The target is uS19m, a fungal protein of the small subunit of the mitochondrial ribosome. The site on it spans strands, short helices and the loops beside them, with oily and charged side chains lying close together. The binder is an antibody Fv.

Target sequence: MTRSVWKGPFFVNFPNLKQAIERGIPIKTKVRACTILPSHVGAKFLIHNGKNYLPLAVTAEMVGHKLGEFAPTRVRFSYRQTKNK

Starting design: VH: EVQLVQSGAEVKKPGSSVKVSCKASGGSSSRYYISWVRQAPGQGLEWMGGIFSVGDKANYAQKFQGRVTITADESTSTAYMELSSLRSEDTAVYYCARIDFTTLILQDSWGQGTLVTVSS VL: NFMLTQPHSVSESPGKTVTISCTRSSGKIDRGFVYWYQQRPGSAPTTVIYRLDKLASGVPDRFSGSIDSSSNSASLTISGLKTEDEADYYCQSYDLSVKQYVFGGGTKLTVL

Predicted complex (target, then binder):
């Protein structure tokens, strides 16, 4: 199969997205390259970062970004807290 | 429960800059969005911009583009808003608001506000 | 770019119901992007409603949000009014085309 190189945004259809948003059900995914659409606002994701699934509540500011941007491959939360002693 | 504590009131001369801090305490999230909103005396709320703690991306309202810089220091859980070339109409209370997007329940909180007075 | 228009003030008696409108000037109002904030005098704002009709934590269910597509507006409705509801109320929405938040002008609610 031959295809051209794509430069545009990557979109994924999540089955039952409206129902998942309405019921507050998290959507588990490994598709980090998915572009966040307006229809995704209010969705809850569990996004794979290579090791764990990280939670994300999608907000309006995220539209146009990729899911993976909000679930970094390394969580740096605890990395720097102790250096200032 | 996250509390946002902002830096103290400032008095500035026209043409100078101000840098307001917004420090989160009581929480332990590294993935959030900080929004900056101001309110001139007797006026409504005005969105200035915001920043994601991940990806280091800031958005700015068109009105403030070129004069505002928003940053976040993940190691200290502190966000900053710097407004340059101050004018008398920049006299306002400046608020930070935080949205924690790491939980499956969206939570937000507001800082207490910082009065910036611009006068000669 | 759009504006959000709110009435300057509204008033109603305790125990009654009040509705505060928020009309979008251009483009279609989107239920996923409507927020409401309450600000009491001398205090920071607090979130009341997010994404049109979701109550923020600790907000009583006598607060509700709705949309009217024909008038291109959102509404905040407060039933069973209490004197503690006296405050300024702001709607907010998001302009996707320029990635900007927009606040309404605010509505002063007086509870007589």
């Amino acid at each position: 199969m031959t295809r051209s190189v794509w430069k545009g945004p990557f979109f994924v259809n999540f089955p039952n997205l409206k129902q998942a948003i309405e019921r507050g059900i998290p959507i588990k995914t490994k598709v980090r390259a998915c572009t966040i659409l307006p229809s995704h606002v209010g969705a809850k994701f569990l996004i794979h970062n290579g090791k764990n699934y990280l939670p994300l509540a999608v907000t309006a500011e995220m539209v146009g970004h990729k899911l993976g941007e909000f679930a970094p491959t390394r969580v740096r939360f605890s990395y720097r807290q102790t250096k200032n002693k | 429960e996250v509390q946002l504590v902002q830096s103290g009131a400032e008095v500035k001369k026209p043409g100078s800059s101000v840098k307001v801090s917004c420090k989160a305490s009581g929480g332990s999230s590294s993935r959030y969005y900080i929004s900056w909103v101001r309110q001139a005396p007797g006026q409504g709320l005005e969105w200035m911009g915001g920043i994601f703690s991940v990806g280091d991306k800031a958005n700015y309202a068109q009105k403030f583009q070129g004069r505002v810089t928003i940053t976040a220091d993940e190691s200290t859980s502190t966000a900053y808003m710097e407004l340059s070339s101050l004018r008398s109409e920049d006299t306002a209370v400046y608020y930070c608001a935080r949205i924690d997007f790491t939980t499956l329940i969206l939570q937000d909180s507001w800082g207490q506000g910082t009065l910036v007075t611009v006068s000669s | 770019n759009f504006m959000l228009t709110q009435p300057h003030s509204v008033s109603e008696s305790p125990g009654k119901t009040v509705t505060i409108s928020c009309t979008r000037s251009s483009g279609k109002i989107d239920r996923g992007f409507v927020y409401w904030y309450q600000q009491r005098p001398g205090s920071a704002p607090t979130t009341v409603i997010y994404r049109l009709d979701k109550l923020a934590s600790g907000v009583p269910d006598r607060f509700s949000g709705s949309i009217d597509s024909s008038s291109n507006s959102a509404s905040l409705t407060i039933s069973g009014l209490k004197t503690e509801d006296e405050a300024d109320y702001y709607c907010q929405s998001y302009d996707l085309s320029v990635k900007q938040y927009v606040f309404g002008g605010g509505t002063k609610l007086t509870v007589l």

Binder residues are labelled VH or VL and numbered sequentially along each chain, without an antibody numbering scheme. Every complex here is a computed model, and every outcome is a prediction rather than a measurement. Each round is compared with the baseline, the best design up to that point.

## Round 1: Two phenylalanines

Q: What happens with VH Phe52 to Asp plus VH Phe101 to Leu? Both rings touch target Met62 and Phe70. VH Phe52 also meets target Glu61, while VH Phe101 touches target Leu56 and shares a backbone hydrogen bond with target Ala57.

A: The pair ranks far lower and is dropped. No reliable pose emerges, so the new contacts are unknown. A charge beside an oily patch and target Glu61 is a plausible cause, though neither edit is isolated here.

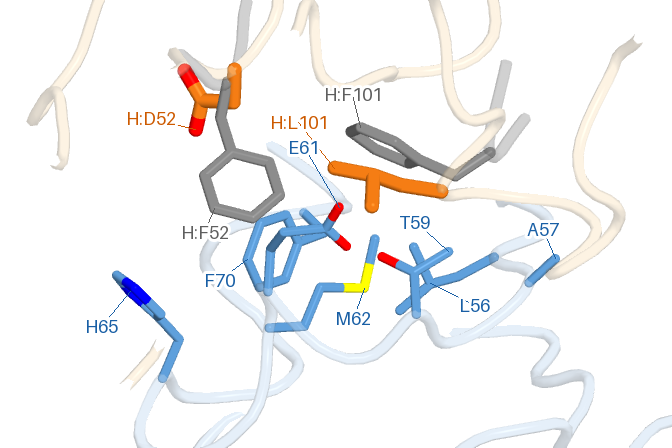
VH Phe52 to Asp and VH Phe101 to Leu, overlaid on the earlier pose, with old side chains gray, new ones orange, and target residues including Glu61, Met62 and Phe70 blue. Dashes in these pictures mark polar contacts in a single prediction; the text goes by what most predictions agree on, which may be fewer bonds.

## Round 2: Two leucines

Q: How do VH Leu104 to His and VL Leu96 to Tyr fare? The VH leucine touches target Pro26, Lys44 and Pro55, and its backbone hydrogen-bonds to that lysine. The VL leucine rests on target Pro38 and Val63.

A: They are predicted to be tolerated, with no gain, so the baseline stays. The histidine keeps only packing against target Lys44, the tyrosine adds target Ala60, and VH Lys57 leaves target His65. Gains and losses may cancel.

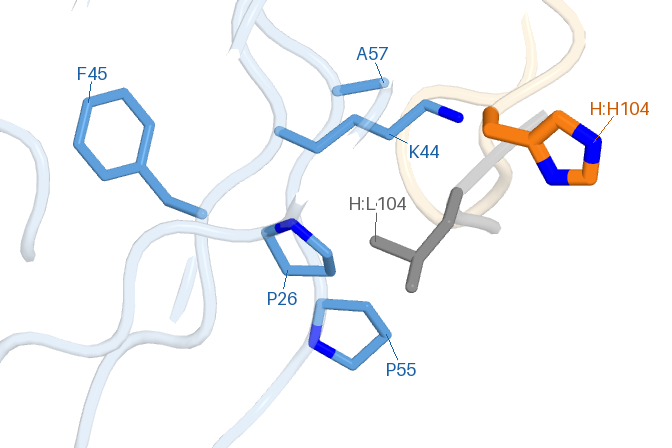
VH Leu104 to His, near target Pro26, Lys44 and Pro55.

## Round 3: Isoleucines in CDR-H1

Q: What about VH Ser28 to Ile with VH Arg31 to Ile? The serine has no lasting contact. The arginine lies against target Leu54 and hydrogen-bonds to the backbone of target Pro55 and Phe70.

A: The pair is predicted to be severely damaging and is discarded. Its pose is uncertain, but an isoleucine side chain cannot make those hydrogen bonds, which may contribute.

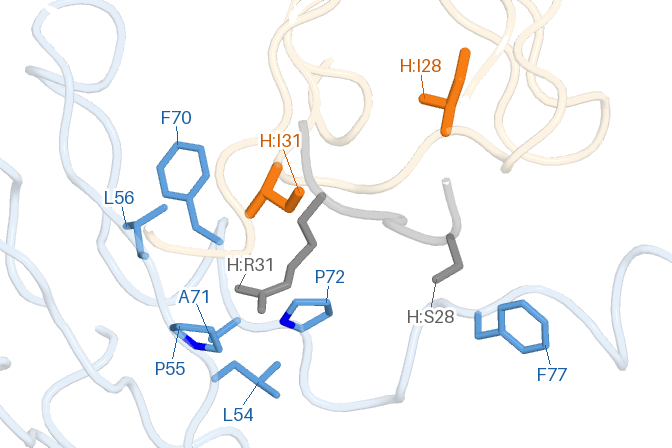
VH Ser28 to Ile and VH Arg31 to Ile, with target Leu54, Pro55 and Phe70.

## Round 4: A glycine in CDR-H2

Q: VH Gly55 makes no steady contact with the target. What does VH Gly55 to Ile do?

A: It is predicted to improve binding and joins the baseline. The isoleucine reaches target His65 and Phe70, while VH Lys57 loses its contact with that histidine. Covering these rings with a nonpolar side chain probably outweighs the loss.

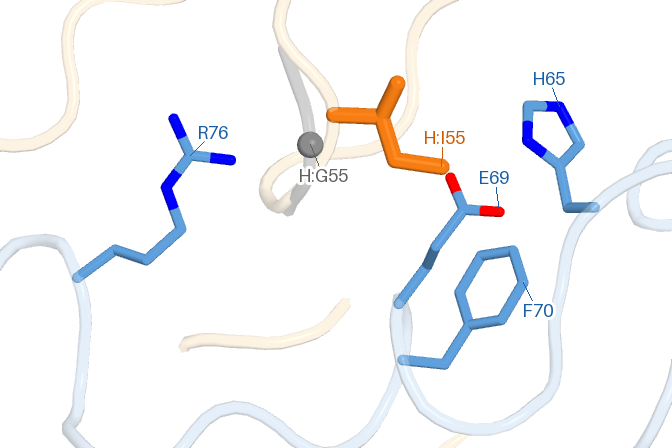
VH Gly55 to Ile, beside target His65 and Phe70.

## Round 5: A leucine in CDR-L2

Q: VL Leu52 also lacks a steady contact. How does VL Leu52 to Gly rank?

A: About level, and the baseline is retained. The glycine makes no contact either, which likely explains the indifference, although VH Leu106 slips off target Thr59.

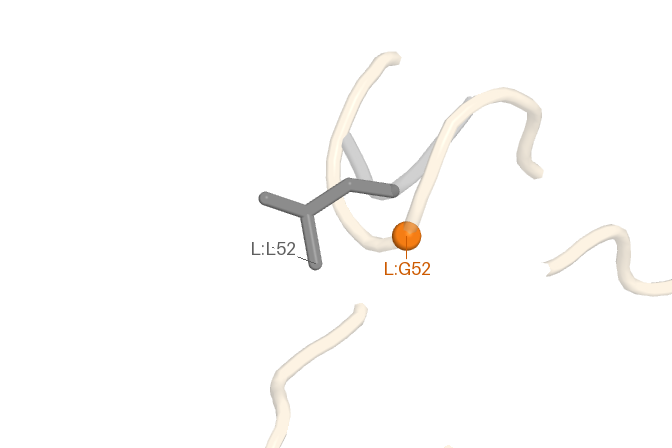
VL Leu52 to Gly, with no target residue near enough to show.

## Round 6: A lysine in CDR-L3

Q: VL Lys99 just grazes target Val63. What follows from VL Lys99 to Ala?

A: The calculation has no real preference, so the lysine stays. Alanine loses the glancing contact, which apparently contributes little.

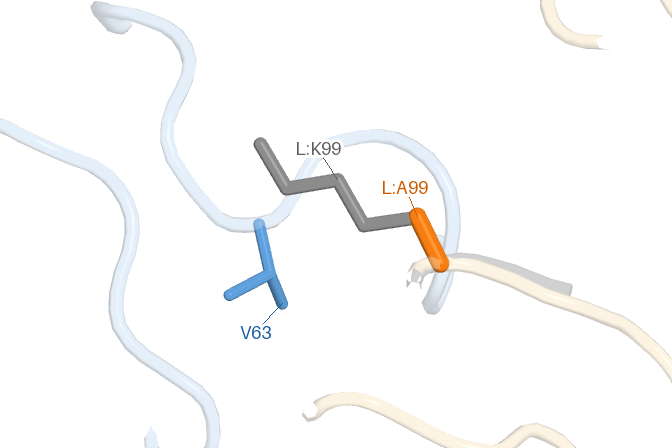
VL Lys99 to Ala, near target Val63.

## Round 7: Glutamates in CDR-H2

Q: What is the effect of VH Val54 to Glu with VH Asp56 to Glu? The valine sits against target Phe70, and the aspartate has no regular partner on the target.

A: The pair is strongly disfavored by the calculation and is left behind. VH Glu54 only brushes target Pro72 and Arg76, and VH Glu56 engages nothing. VH Arg31 also loses target Leu54 and its hydrogen bond to target Pro55. Trading an oily contact for a charge may unsettle the neighboring loop, but the two edits cannot be separated.

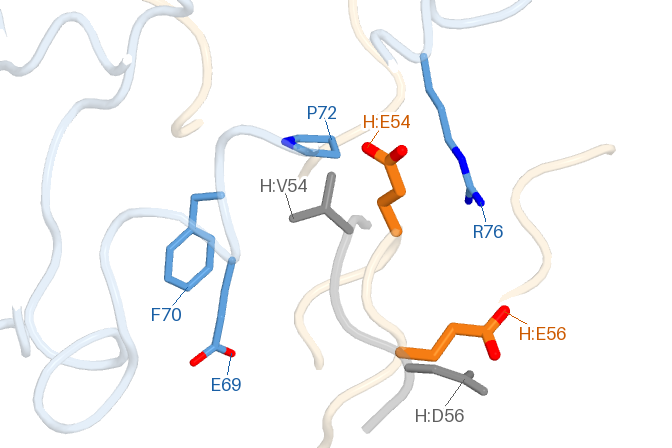
VH Val54 to Glu and VH Asp56 to Glu, with target Phe70, Pro72 and Arg76.

## Round 8: Ring size in CDR-L3

Q: VL Tyr101 touches target Glu61 and hydrogen-bonds to it. How does VL Tyr101 to Trp compare?

A: It ranks higher and is carried forward. Tryptophan keeps both interactions and adds target Ala60. Its larger ring system seems to cover more surface while still offering the glutamate a hydrogen-bond donor.

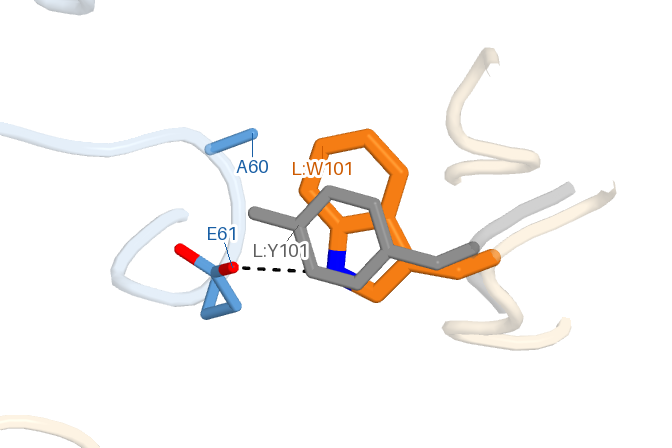
VL Tyr101 to Trp, beside target Ala60 and Glu61.

## Round 9: An amide in CDR-L3

Q: What does VL Leu96 to Asn do, given that the leucine lies on target Pro38 and Val63?

A: It is predicted to impair binding, so leucine remains. Asparagine keeps target Val63 but loses target Pro38, and a polar amide probably suits these nonpolar neighbors less well. New contacts elsewhere, from VL Phe33 to target Val63 and VL Lys54 to the backbone of target Ile21, do not compensate.

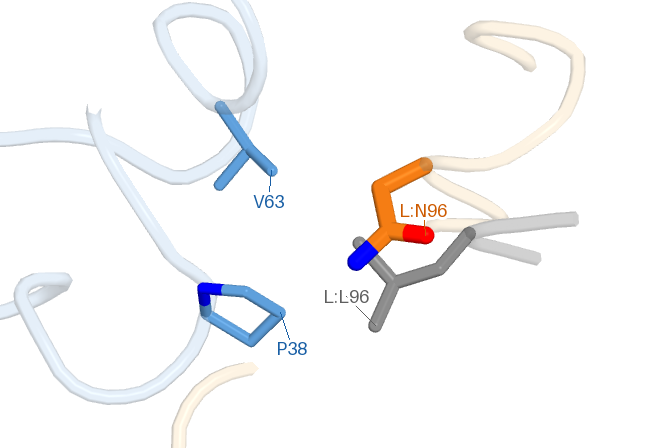
VL Leu96 to Asn, with target Pro38 and Val63.

## Round 10: Proline in CDR-H2

Q: VH Ile55 covers target His65 and Phe70. What about VH Ile55 to Pro?

A: It ranks about the same, and the baseline keeps isoleucine. Proline touches target Glu69 and Phe70. Meanwhile VH Val54 moves from target Phe70 to Pro72, and VH Leu106 loses target Thr59. Either nonpolar side chain may suffice to cover the target's phenylalanine.

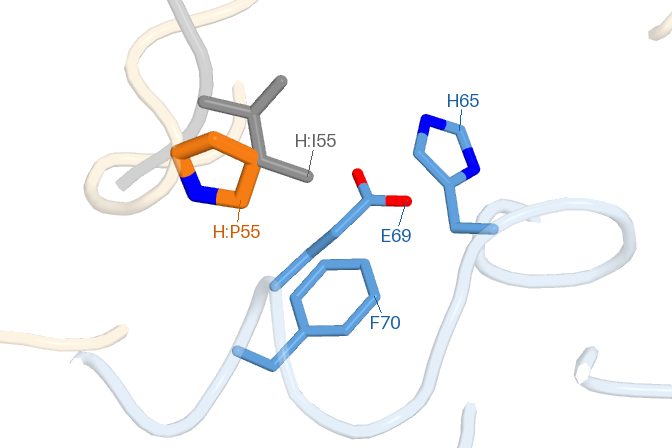
VH Ile55 to Pro, near target His65, Glu69 and Phe70.

## Round 11: Threonine in CDR-H2

Q: VH Phe52 spans target Glu61, Met62 and Phe70. How does VH Phe52 to Thr fare?

A: It is inferior by the score and is not kept. Threonine only skims target Glu61 and Phe70 and misses Met62, while VH Leu106 again leaves target Thr59. The side chain is probably too short to fill the ring's place.

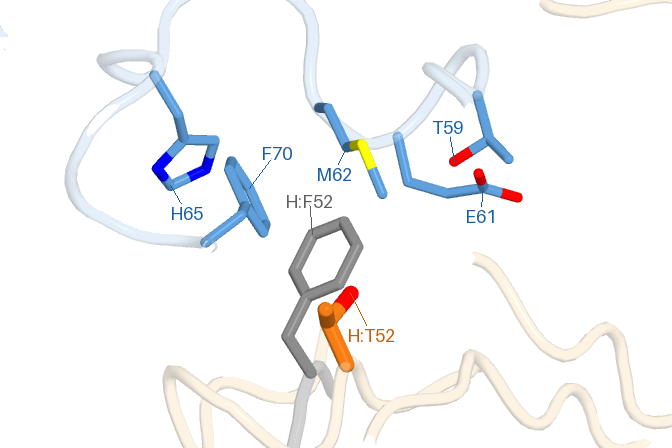
VH Phe52 to Thr, with target Glu61, Met62 and Phe70.

## Round 12: One edit on each chain

Q: What happens when VH Arg31 to Tyr accompanies VL Leu96 to Asn? The arginine engages target Leu54 and the backbone of target Pro55 and Phe70. The leucine touches target Pro38 and Val63.

A: The pair ranks lower, leaving the baseline unchanged. Tyrosine touches only target Pro72, and asparagine only target Val63. Losing the arginine's hydrogen bonds may hurt, but the VL edit ranks lower by itself, so the tyrosine's share is unclear.

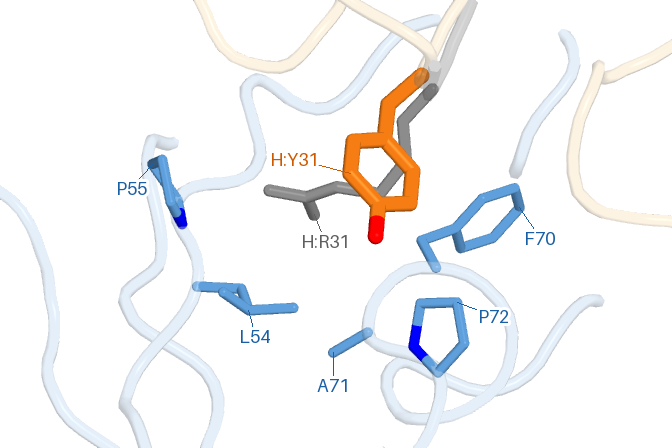
VH Arg31 to Tyr, with target Leu54, Pro55, Phe70 and Pro72.

## Round 13: A pair in CDR-H3

Q: How about VH Phe101 to Leu with VH Leu104 to Asp? The phenylalanine touches target Leu56, Met62 and Phe70 and pairs backbones with target Ala57. The leucine meets target Lys44 through packing and a backbone hydrogen bond.

A: Together they are predicted to be advantageous, and both enter the baseline. VH Leu101 retains just the backbone bond and target Met62. VH Asp104 lies against target Lys44 without the hydrogen bond, and VH Leu106 loses target Ala57 and Thr59. These thinner contacts do not explain the gain. Attraction between aspartate and lysine could help, but neither edit can be credited alone.

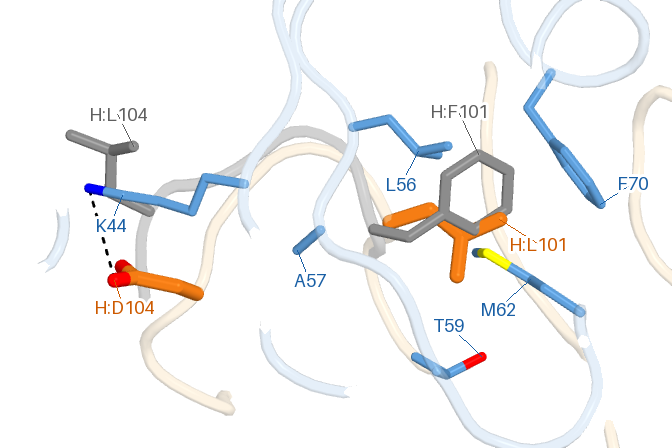
VH Phe101 to Leu and VH Leu104 to Asp, with target Lys44, Ala57 and Met62.

## Round 14: A threonine in CDR-H3

Q: VH Thr102 makes faint contact with target Pro55. What does VH Thr102 to Leu bring?

A: The calculation disfavors it, and threonine stays. Leucine sits more fully against target Pro55, so the contacts offer no clear reason for the drop.

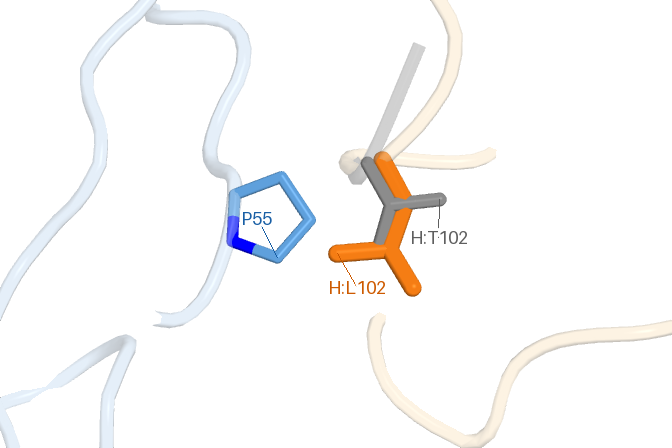
VH Thr102 to Leu, beside target Pro55.

## Round 15: A hydroxyl in CDR-H2

Q: VH Phe52 to Tyr adds a hydroxyl to the ring that meets target Glu61, Met62 and Phe70. What is the result?

A: It ranks far lower and is set aside. Tyrosine touches the same residues, but the binder shifts: VL Phe33 loses target Pro38 and Ala60, and VL Trp101 also loses that alanine. Accommodating the hydroxyl may force the Fv into a poorer position.

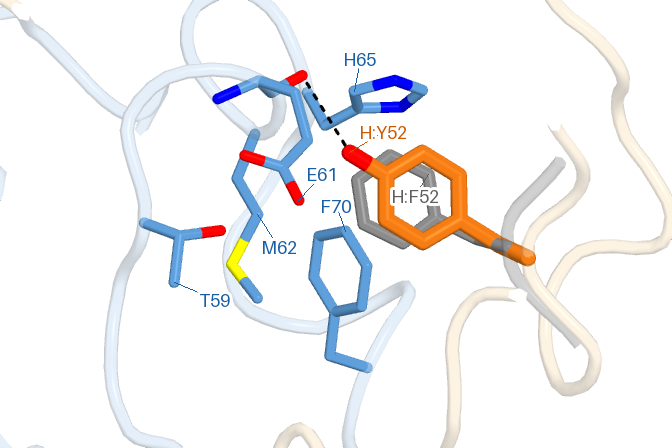
VH Phe52 to Tyr, among target Glu61, Met62, His65 and Phe70.

## Round 16: Tryptophan in CDR-H1

Q: VH Arg31 still touches target Leu54 and hydrogen-bonds to the backbone of target Pro55 and Phe70. How does VH Arg31 to Trp perform?

A: It is predicted to impair binding sharply, so arginine is kept. Tryptophan contacts only target Pro72. Nearby, VH Val54 gains target Pro72 and VH Thr102 gains target Pro55, while VH Ile55 loses target His65. The new packing apparently cannot replace the arginine's hydrogen bonds.

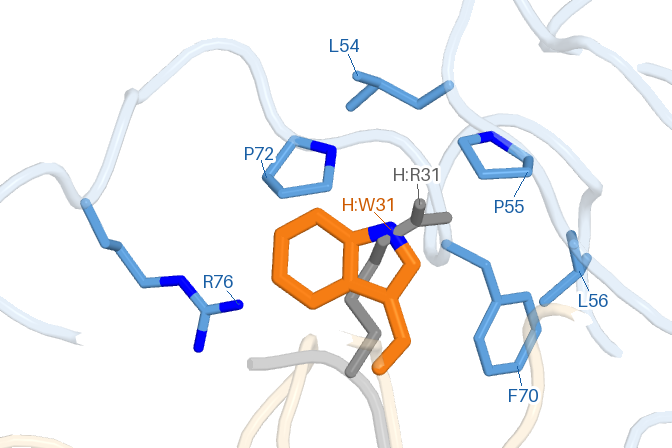
VH Arg31 to Trp, with target Leu54, Pro55, Phe70 and Pro72.

## Round 17: Aspartate in CDR-L3

Q: VL Tyr94 rests on target Ala60 and Glu61. What does VL Tyr94 to Asp do?

A: It is far inferior by the score, and the baseline holds. Aspartate still touches target Ala60 but brings a negative charge close to target Glu61. Repulsion likely drives the accompanying shift in pose. VL Phe33 trades target Pro38 and Ala60 for Gly42, VL Arg51 loses that glycine, and VL Leu96 picks up target Ala60.

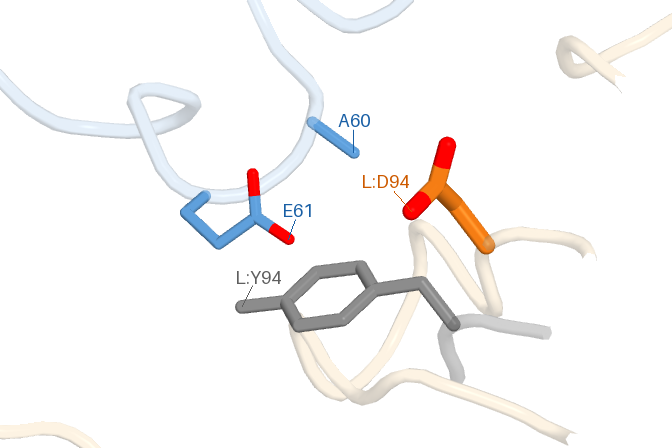
VL Tyr94 to Asp, beside target Ala60 and Glu61.

## The highest-ranked design

The best design is the one from round 13, carrying VH Gly55 to Ile, VH Phe101 to Leu, VH Leu104 to Asp and VL Tyr101 to Trp. It ranks far higher than the start, and its interface is predicted with moderate confidence.

Final design: VH: EVQLVQSGAEVKKPGSSVKVSCKASGGSSSRYYISWVRQAPGQGLEWMGGIFSVIDKANYAQKFQGRVTITADESTSTAYMELSSLRSEDTAVYYCARIDLTTDILQDSWGQGTLVTVSS VL: NFMLTQPHSVSESPGKTVTISCTRSSGKIDRGFVYWYQQRPGSAPTTVIYRLDKLASGVPDRFSGSIDSSSNSASLTISGLKTEDEADYYCQSYDLSVKQWVFGGGTKLTVL

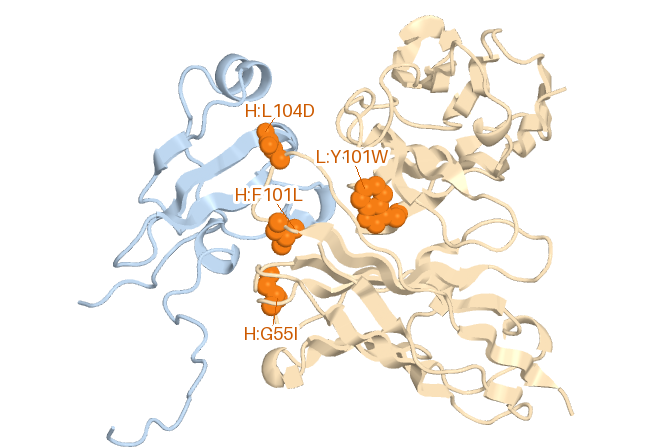
The whole final complex, with the target pale blue, the binder pale orange and side chains that differ from the start as orange spheres.

## What this target wants

The predictions favor nonpolar cover around target Met62 and Phe70. That means phenylalanine at VH 52, where both threonine and tyrosine rank lower, supported by valine at VH 54 and isoleucine or proline at VH 55. Alongside, they favor arginine at VH 31, probably for its hydrogen bonds to the target backbone.

Around target Ala60 and Glu61, the preferred side chains are aromatic: tyrosine at VL 94 and a hydrogen-bonding tryptophan at VL 101. Target Pro38 and Val63 appear to suit leucine at VL 96, or possibly tyrosine. In CDR-H3, VH Leu101 and VH Asp104 are favored as a pair, preserving the backbone bond to target Ala57 and placing an acid by target Lys44.

The calculations argue against acids near target Glu61 and probably Phe70, a small polar residue at VL 96, and extra bulk such as tryptophan at VH 31 or leucine at VH 102.